Q: The target is a bacterial polymerase beta nucleotidyltransferase domain-containing protein: MGGIVDLDKQLLEKIVNLILSHKKPEKVVLFGSRAEGSSKKTSDIDIAVFAKDWTSRDFNIVKNCLEEEIATPLKFDVVNFYGLTKESLKTNILKKGRVIYEA

The starting binder is a nanobody, numbered sequentially along its chain: QLQLVESGGGLVQAGGSLRLSCTASGRFLDAGWFRQGPGKEREFVALIILRGGSTYYADSVKGRFTISRDNAKNTLYLQMNSLKSEDTAVYYCAARAAGEKPLLPLSYWGKGTRVTVSS

Structure prediction before any mutation:
């Protein structure tokens, strides 16, 4: 378990529930330092959403909802997996990310 | 433990075609192809998602490469057309095993097959 995300399980469940309350994606993947076990208490929460039918408006709504509903000083980075352009980032998400929701 | 074995690599002239296969030792869910050229980081090539059969490609290969799967044979394919010298790389398949925890998107990786595109 030491190489797994260090976020509270209840926090992860709240994140997923808030995303689902807006619109159902194919998959939600936690990535970055929190997925790789290298995060600090101040590290961002990096979330990749796999959803071909979401628009930029959908992502903005979800990001705002997370920041408003979750009482944390941490920043959320919510990205569209299918809109990413950097191939090494896509690889890192698929190889080292943690699936926190799957339809 | 899911084992993945790539095959079908080789030497091909620019403009040519090649089909890679990845045979899995058991059932897999999401799967993809990745590649690593000399002195470069491993980069994403193509992904196929089990649900809905959605496919997704790196911009550099769109329209030229096609990912597909044969579930009965536990095999993933990459059809590569209109090959260019910049496609020269070791190609790796990766997959998520059925019923697996922990929940990594792609947990298992093959050892790779070399593709060389000569001009």
């Amino acid at each position: 378990m030491g190489g797994i995300v260090d976020l509270d399980k209840q926090l992860l469940e709240k994140i997923v529930n808030l995303i689902l309350s807006h619109k159902k994606p194919e998959k939600v993947v936690l990535f970055g330092s929190r997925a790789e076990g290298s995060s600090k208490k101040t590290s961002d929460i990096d979330i990749a959403v796999f959803a071909k039918d979401w628009t930029s408006r959908d992502f903005n709504i979800v990001k705002n909802c997370l920041e408003e509903e979750i009482a944390t000083p941490l920043k959320f980075d919510v990205v569209n997996f299918y809109g990413l352009t950097k191939e090494s980032l896509k690889t890192n998400i698929l190889k080292k990310g943690r699936v926190i929701y799957e339809a | 433990q899911l084992q993945l074995v790539e095959s079908g690599g080789g030497l091909v002239q620019a403009g040519g075609s090649l089909r890679l296969s990845c045979t899995a030792s058991g059932r897999f869910l999401d799967a993809g192809w990745f590649r690593q050229g000399p002195g470069k980081e491993r980069e994403f090539v193509a992904l196929i998602i089990l649900r809905g059969g959605s496919t997704y490609y790196a911009d550099s290969v769109k329209g030229r490469f096609t990912i597909s799967r044969d579930n009965a044979k536990n095999t993933l394919y990459l059809q590569m057309n209109s090959l260019k010298s910049e496609d020269t790389a070791v190609y790796y398949c990766a997959a998520r095993a059925a019923g697996e925890k922990p929940l990594l998107p792609l947990s298992y990786w093959g050892k790779g097959t070399r593709v060389t595109v000569s001009s």

All structures and binding effects here are computed predictions, not measurements.

Rank Y56I with L103W against the starting parent: which binds more strongly?

A: The parent, by a wide predicted margin. Its Tyr56 rests against target Phe81, Tyr82 and Lys90 and hydrogen-bonds to that lysine, while its Leu103 touches target Val99 and pairs with it backbone to backbone. The variant has no reliable modelled placement, and either substitution could be responsible.

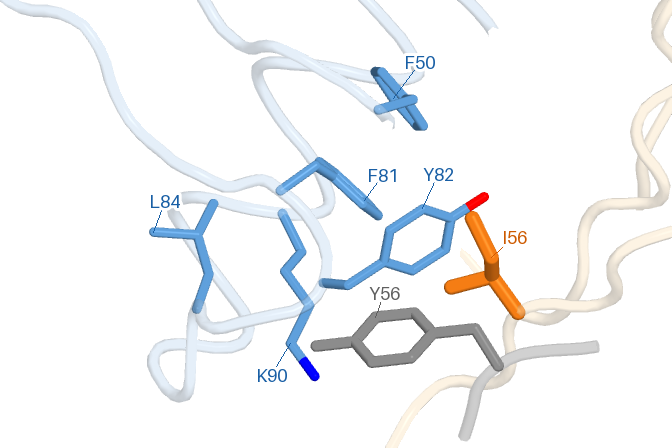
Y56I near target Phe81, Tyr82 and Lys90, with the old side chain gray, the new one orange and target residues blue. Each close-up shows one of several predicted models, with close polar atoms joined by dashes; the description keeps to bonds found in a majority of the models.

Q: What is the verdict on I49N with R96Y?

A: Strongly detrimental, as predicted. Binder Ile49 only grazes target Glu26, Lys27 and Tyr82, but binder Arg96 forms a salt bridge with target Glu102. Losing that charge pair may be why the variant cannot be placed confidently, though the trial does not isolate it.

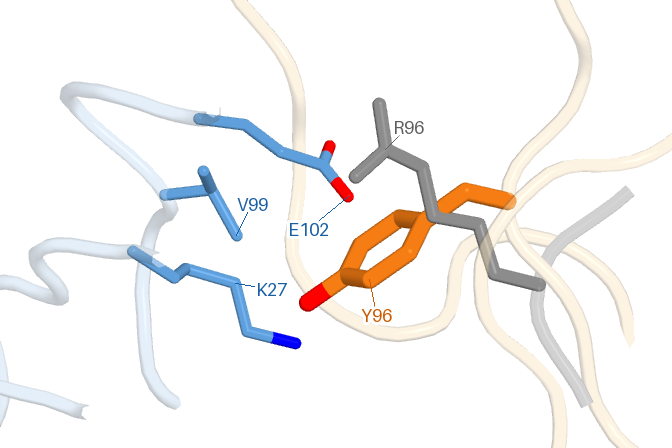
R96Y beside target Lys27, Val99 and Glu102.

Q: I need a binder at least as good as the parent. Does Y56R clear that bar?

A: No, it is predicted to fall far short, with no dependable binding arrangement. Arginine replaces an aromatic ring that suits target Phe81 and Tyr82, and would bring positive charge near target Lys90. Both effects plausibly hurt.

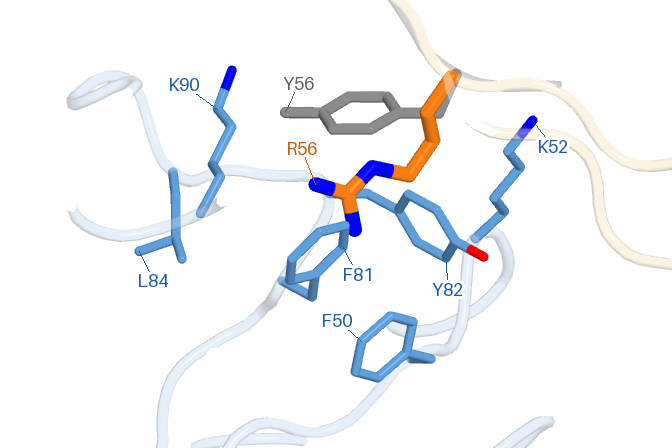
Y56R laid onto the parent's pose, near target Phe81, Tyr82 and Lys90.

Q: Is binding diminished in the L47Y variant?

A: Yes, predicted binding is greatly diminished. Binder Leu47 sits against target Phe81 and Leu94, a hydrophobic patch on the helices. The variant's position is uncertain, but tyrosine may be too bulky or too polar for that spot.

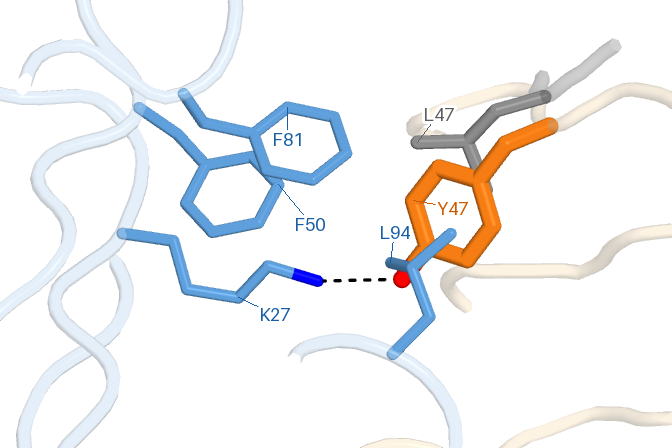
L47Y with target Lys27, Phe50, Phe81 and Leu94.

Q: How does L47G rank against the parent?

A: The parent is expected to bind far more strongly, and the variant finds no convincing fit. Glycine removes the side chain that meets target Phe81 and Leu94, probably leaving a gap, and may also loosen the nanobody's framework.

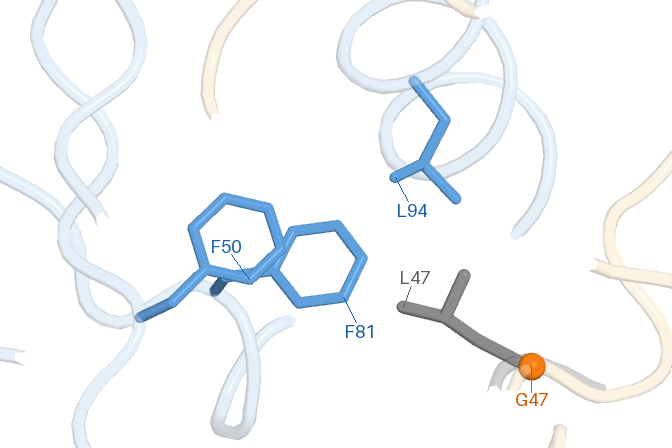
L47G laid onto the parent's pose, near target Phe50, Phe81 and Leu94.

Q: And the verdict on Y56V with L106Y?

A: Severely detrimental in the prediction, with no trustworthy complex. Binder Leu106 lies against target Leu94, and their backbones share a hydrogen bond. Tyrosine might crowd that pairing, while valine probably lacks the reach of binder Tyr56. Their effects cannot be separated here.

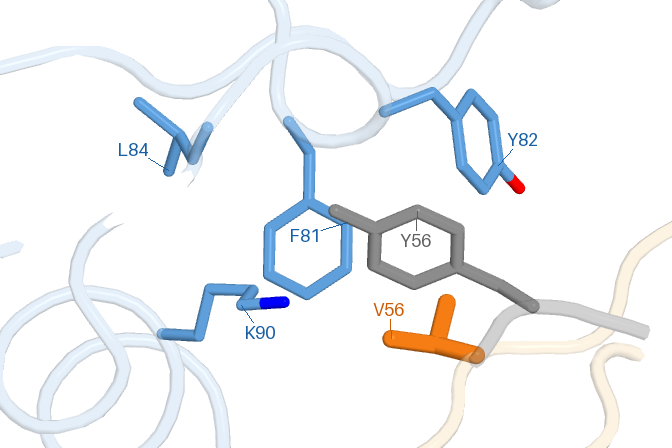
Y56V among target Phe81, Tyr82, Leu84 and Lys90.

Q: Does L47F at least match the parent?

A: No, its computed binding is far weaker and its placement unresolved. Phenylalanine is hydrophobic, so that property alone seems insufficient beside target Phe81 and Leu94. With tyrosine and glycine also faring badly, leucine's size and shape appear to matter.

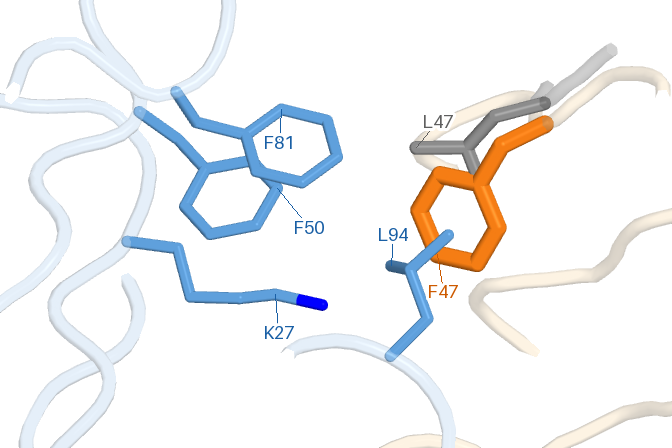
L47F with target Lys27, Phe50, Phe81 and Leu94.

Q: Does I49M diminish binding?

A: No, predicted binding is enhanced, and this variant becomes the parent. Like isoleucine, binder Met49 only brushes target Glu26, Lys27 and Tyr82. The gains appear elsewhere: binder Glu41 meets target Ser88, binder Arg42 meets target Thr91, and binder Phe44 forms a backbone hydrogen bond with target Glu87. Flexible, unbranched methionine may let the nanobody settle against that helix, but its own contacts do not explain the gain.

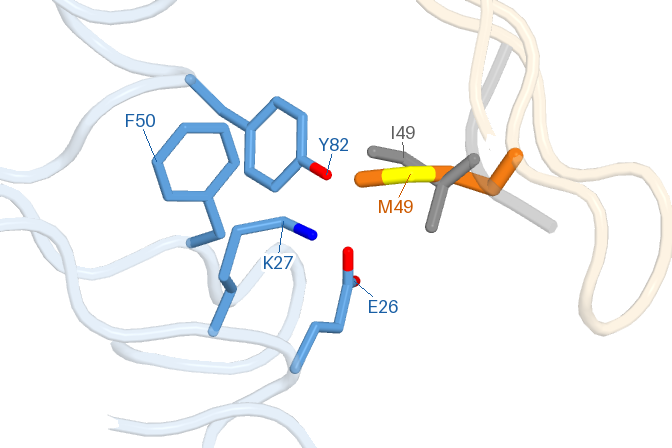
I49M near target Glu26, Lys27, Phe50 and Tyr82.

Q: Which binds more strongly, L50S or this new parent?

A: Neither; they look equivalent in the prediction, so the parent stays. Neither leucine nor serine at binder position 50 keeps a lasting contact with the target, which probably explains why a small polar side chain is tolerated.

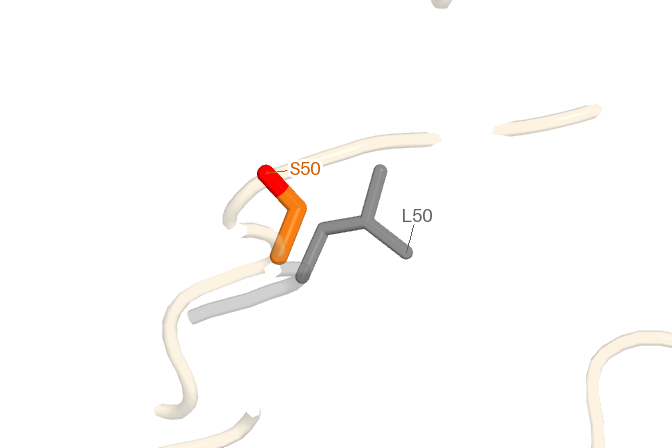
L50S, with no target residue close enough to draw.

Q: What is the verdict on L104V with S107P?

A: Highly beneficial, as modelled, and both substitutions pass into the parent. Binder Leu104 leans on target Lys96, whereas Val104 leans on target Lys95. Binder Arg42 also gains a hydrogen bond, involving backbone, with target Thr91. Binder position 107 makes no persistent contact as either serine or proline.

Proline restricts the backbone, as branched valine does more mildly, so they may hold this loop in a shape that suits the end of the target helix. Neither can be credited alone.

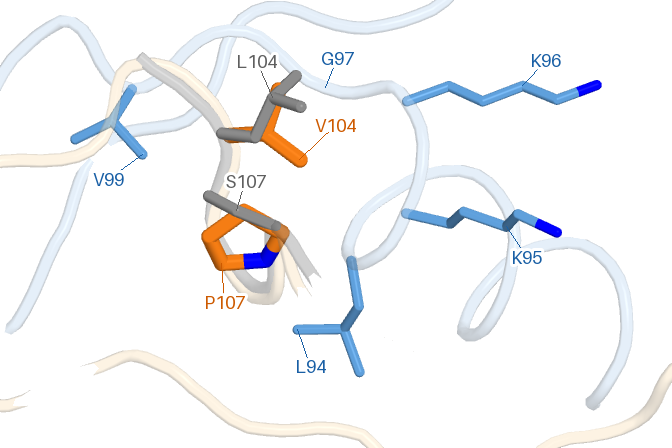
L104V and S107P alongside target Leu94, Lys95, Lys96, Gly97 and Val99.

Q: Is D30S with P105N at least as good as that parent?

A: No, it is predicted to miss the bar by a long way, without a credible bound position. Binder Asp30 forms a salt bridge with target Lys27, and binder Pro105 nestles among target Val29, Leu94, Gly97 and Val99. Serine gives up the charge, and asparagine puts a flexible polar residue on a nonpolar surface. Either could be costly.

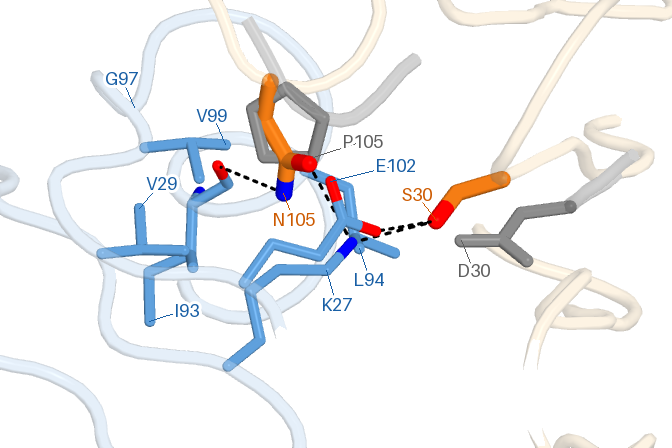
P105N and D30S with target Lys27, Val29, Leu94, Gly97 and Val99.

Q: Is binding diminished by L103M?

A: No, predicted binding is about the same, and the parent is kept. Binder Met103 preserves the backbone hydrogen bond with target Val99 and adds contact with target Arg98, to no evident benefit. The backbone pairing may matter more than which of these hydrophobic side chains accompanies it.

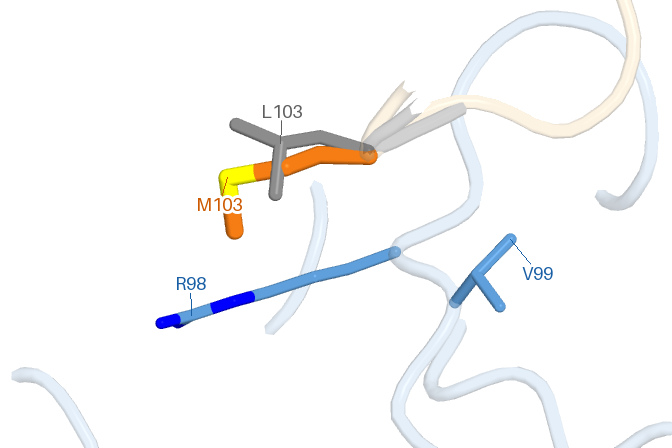
L103M beside target Arg98 and Val99.

Q: Rank R96E with L103D against the parent.

A: The parent is far stronger in the prediction, and the variant has no settled placement. Glutamate at binder position 96 would turn the salt bridge with target Glu102 into repulsion, although it removes a like charge near target Lys27. Aspartate at binder position 103 adds further negative charge and might disturb the pairing with target Val99.

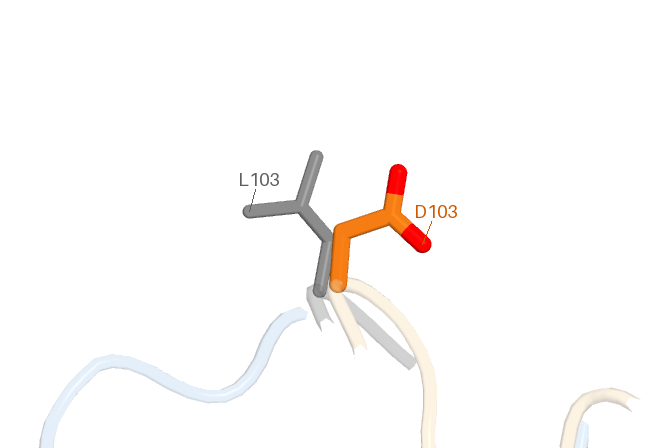
L103D laid onto the parent's pose, with no target residue close enough to draw.

Q: Your verdict on M49L with P102Q?

A: Detrimental, according to the prediction. Binder Leu49 still skims target Glu26, Lys27 and Tyr82 but lacks methionine's light touch on target Phe50. Binder Gln102 loses proline's faint contact with target Val99, and the hydrogen bond between binder Arg42 and target Thr91 disappears. Such small local changes suggest an indirect effect on how the nanobody sits.

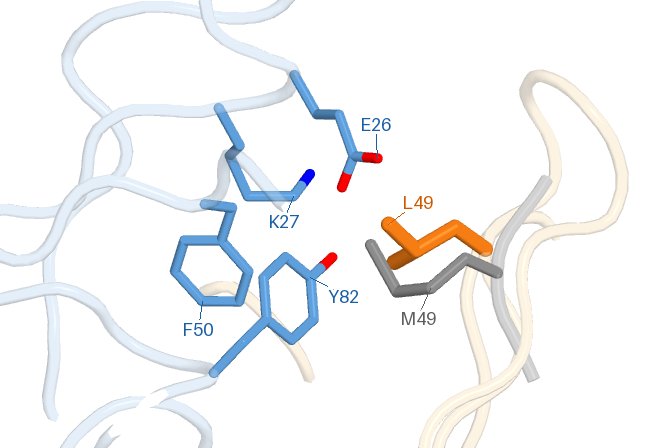
M49L near target Glu26, Lys27, Phe50 and Tyr82.

Q: Does R96F with L103M clear the bar set by the parent?

A: No, it is expected to fall well below it, with no reliable complex. Since L103M alone is neutral, R96F is the likely cause. Phenylalanine cannot form the salt bridge with target Glu102, a loss shared by the tyrosine and glutamate variants at this position.

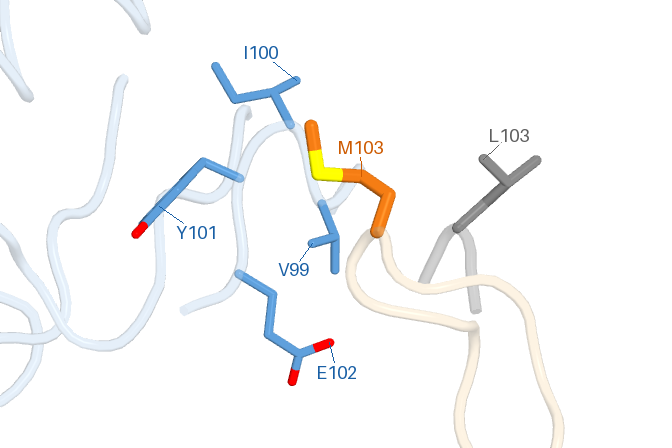
L103M laid onto the parent's pose, near target Val99, Ile100, Tyr101 and Glu102.

Q: Is binding diminished with T55S and P102L?

A: Yes, modelled binding is diminished. Binder Ser55 keeps threonine's backbone hydrogen bond with target Lys52, but binder Leu102 no longer brushes target Val99, and binder Arg42 loses its hydrogen bond with target Thr91. Both trials that replace binder Pro102 lose that bond, hinting that proline shapes the loop, though neither tests it alone.

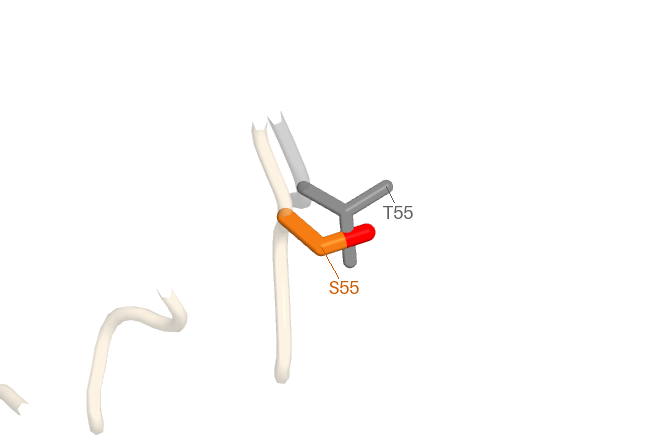
T55S, with no target residue near enough to show.

Q: Which is stronger, the parent or Y56I with V104Y?

A: The parent is predicted to bind more strongly. Binder Ile56 still touches target Tyr82, but gives up tyrosine's packing against target Phe81 and Lys90 and its hydrogen bonds to Lys90 and the Tyr82 backbone. Binder Tyr104 meets target Lys96 and Arg98 instead of Lys95. Hydrogen bonds from binder Arg42 and Thr55 to target Thr91 and Lys52 also vanish. Losing Tyr56 is a plausible cause, though V104Y may contribute.

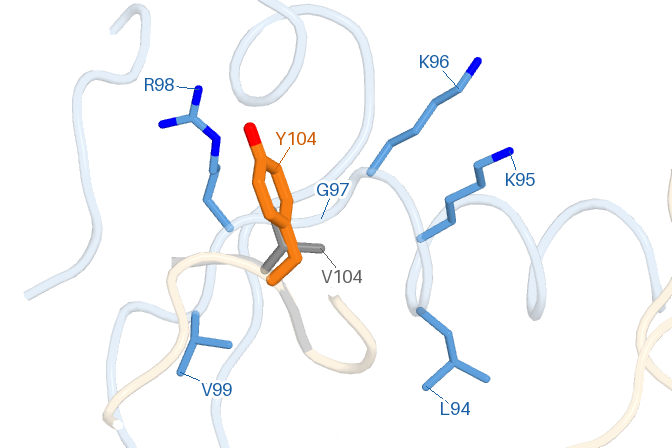
V104Y alongside target Lys95, Lys96 and Arg98.

Q: What is the verdict on P105E with L106F?

A: Heavily detrimental, as computed, leaving the bound arrangement uncertain. Glutamate would put a charge where binder Pro105 fits against target Val29, Leu94, Gly97 and Val99. Phenylalanine may be too large to preserve the close pairing of binder Leu106 with target Leu94. The trial cannot apportion the loss.

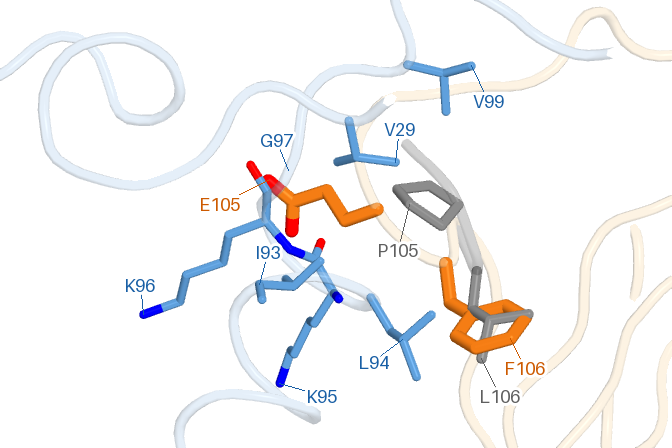
P105E and L106F laid onto the parent's pose, near target Val29, Leu94, Gly97 and Val99.

Q: Which design ranks best overall?

A: The one carrying I49M, L104V and S107P, predicted to bind far better than the start: QLQLVESGGGLVQAGGSLRLSCTASGRFLDAGWFRQGPGKEREFVALIMLRGGSTYYADSVKGRFTISRDNAKNTLYLQMNSLKSEDTAVYYCAARAAGEKPLVPLPYWGKGTRVTVSS

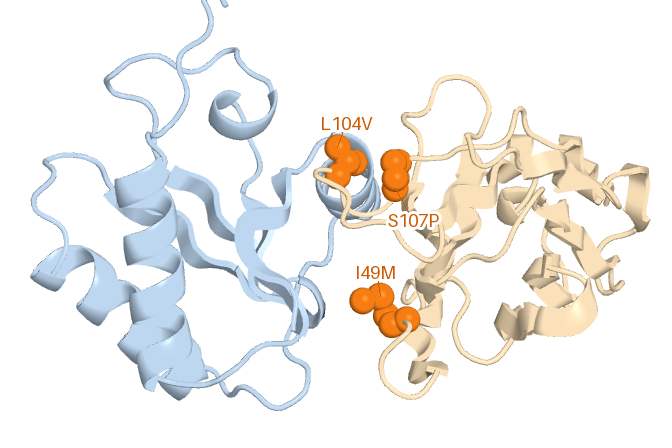
The final complex, with the target pale blue, the binder pale orange and side chains that differ from the start as orange spheres.

Q: What does this target want from a binder?

A: The predictions favor close hydrophobic cover of target Leu94, supplied by binder Phe34, Phe44, Leu47, Pro105 and Leu106. Single substitutions give the clearest support for leucine at binder position 47 and tyrosine at 56, whose ring and hydroxyl suit target Phe81, Tyr82 and Lys90.

Around that core, they favor binder Asp30 and Arg96 opposite target Lys27 and Glu102, and backbone pairing of binder Phe44, Leu103 and Leu106 with target Glu87, Val99 and Leu94. On the binder, methionine at 49 helps, as does valine at 104 together with proline at 107, while 50 tolerates serine and 103 methionine.

They disfavor aromatic residues or glycine at binder position 47, and replacing Tyr56 or Arg96. On the less certain evidence of paired substitutions, they also disfavor polar or charged residues at 105, aromatic ones at 106, and losing Pro102.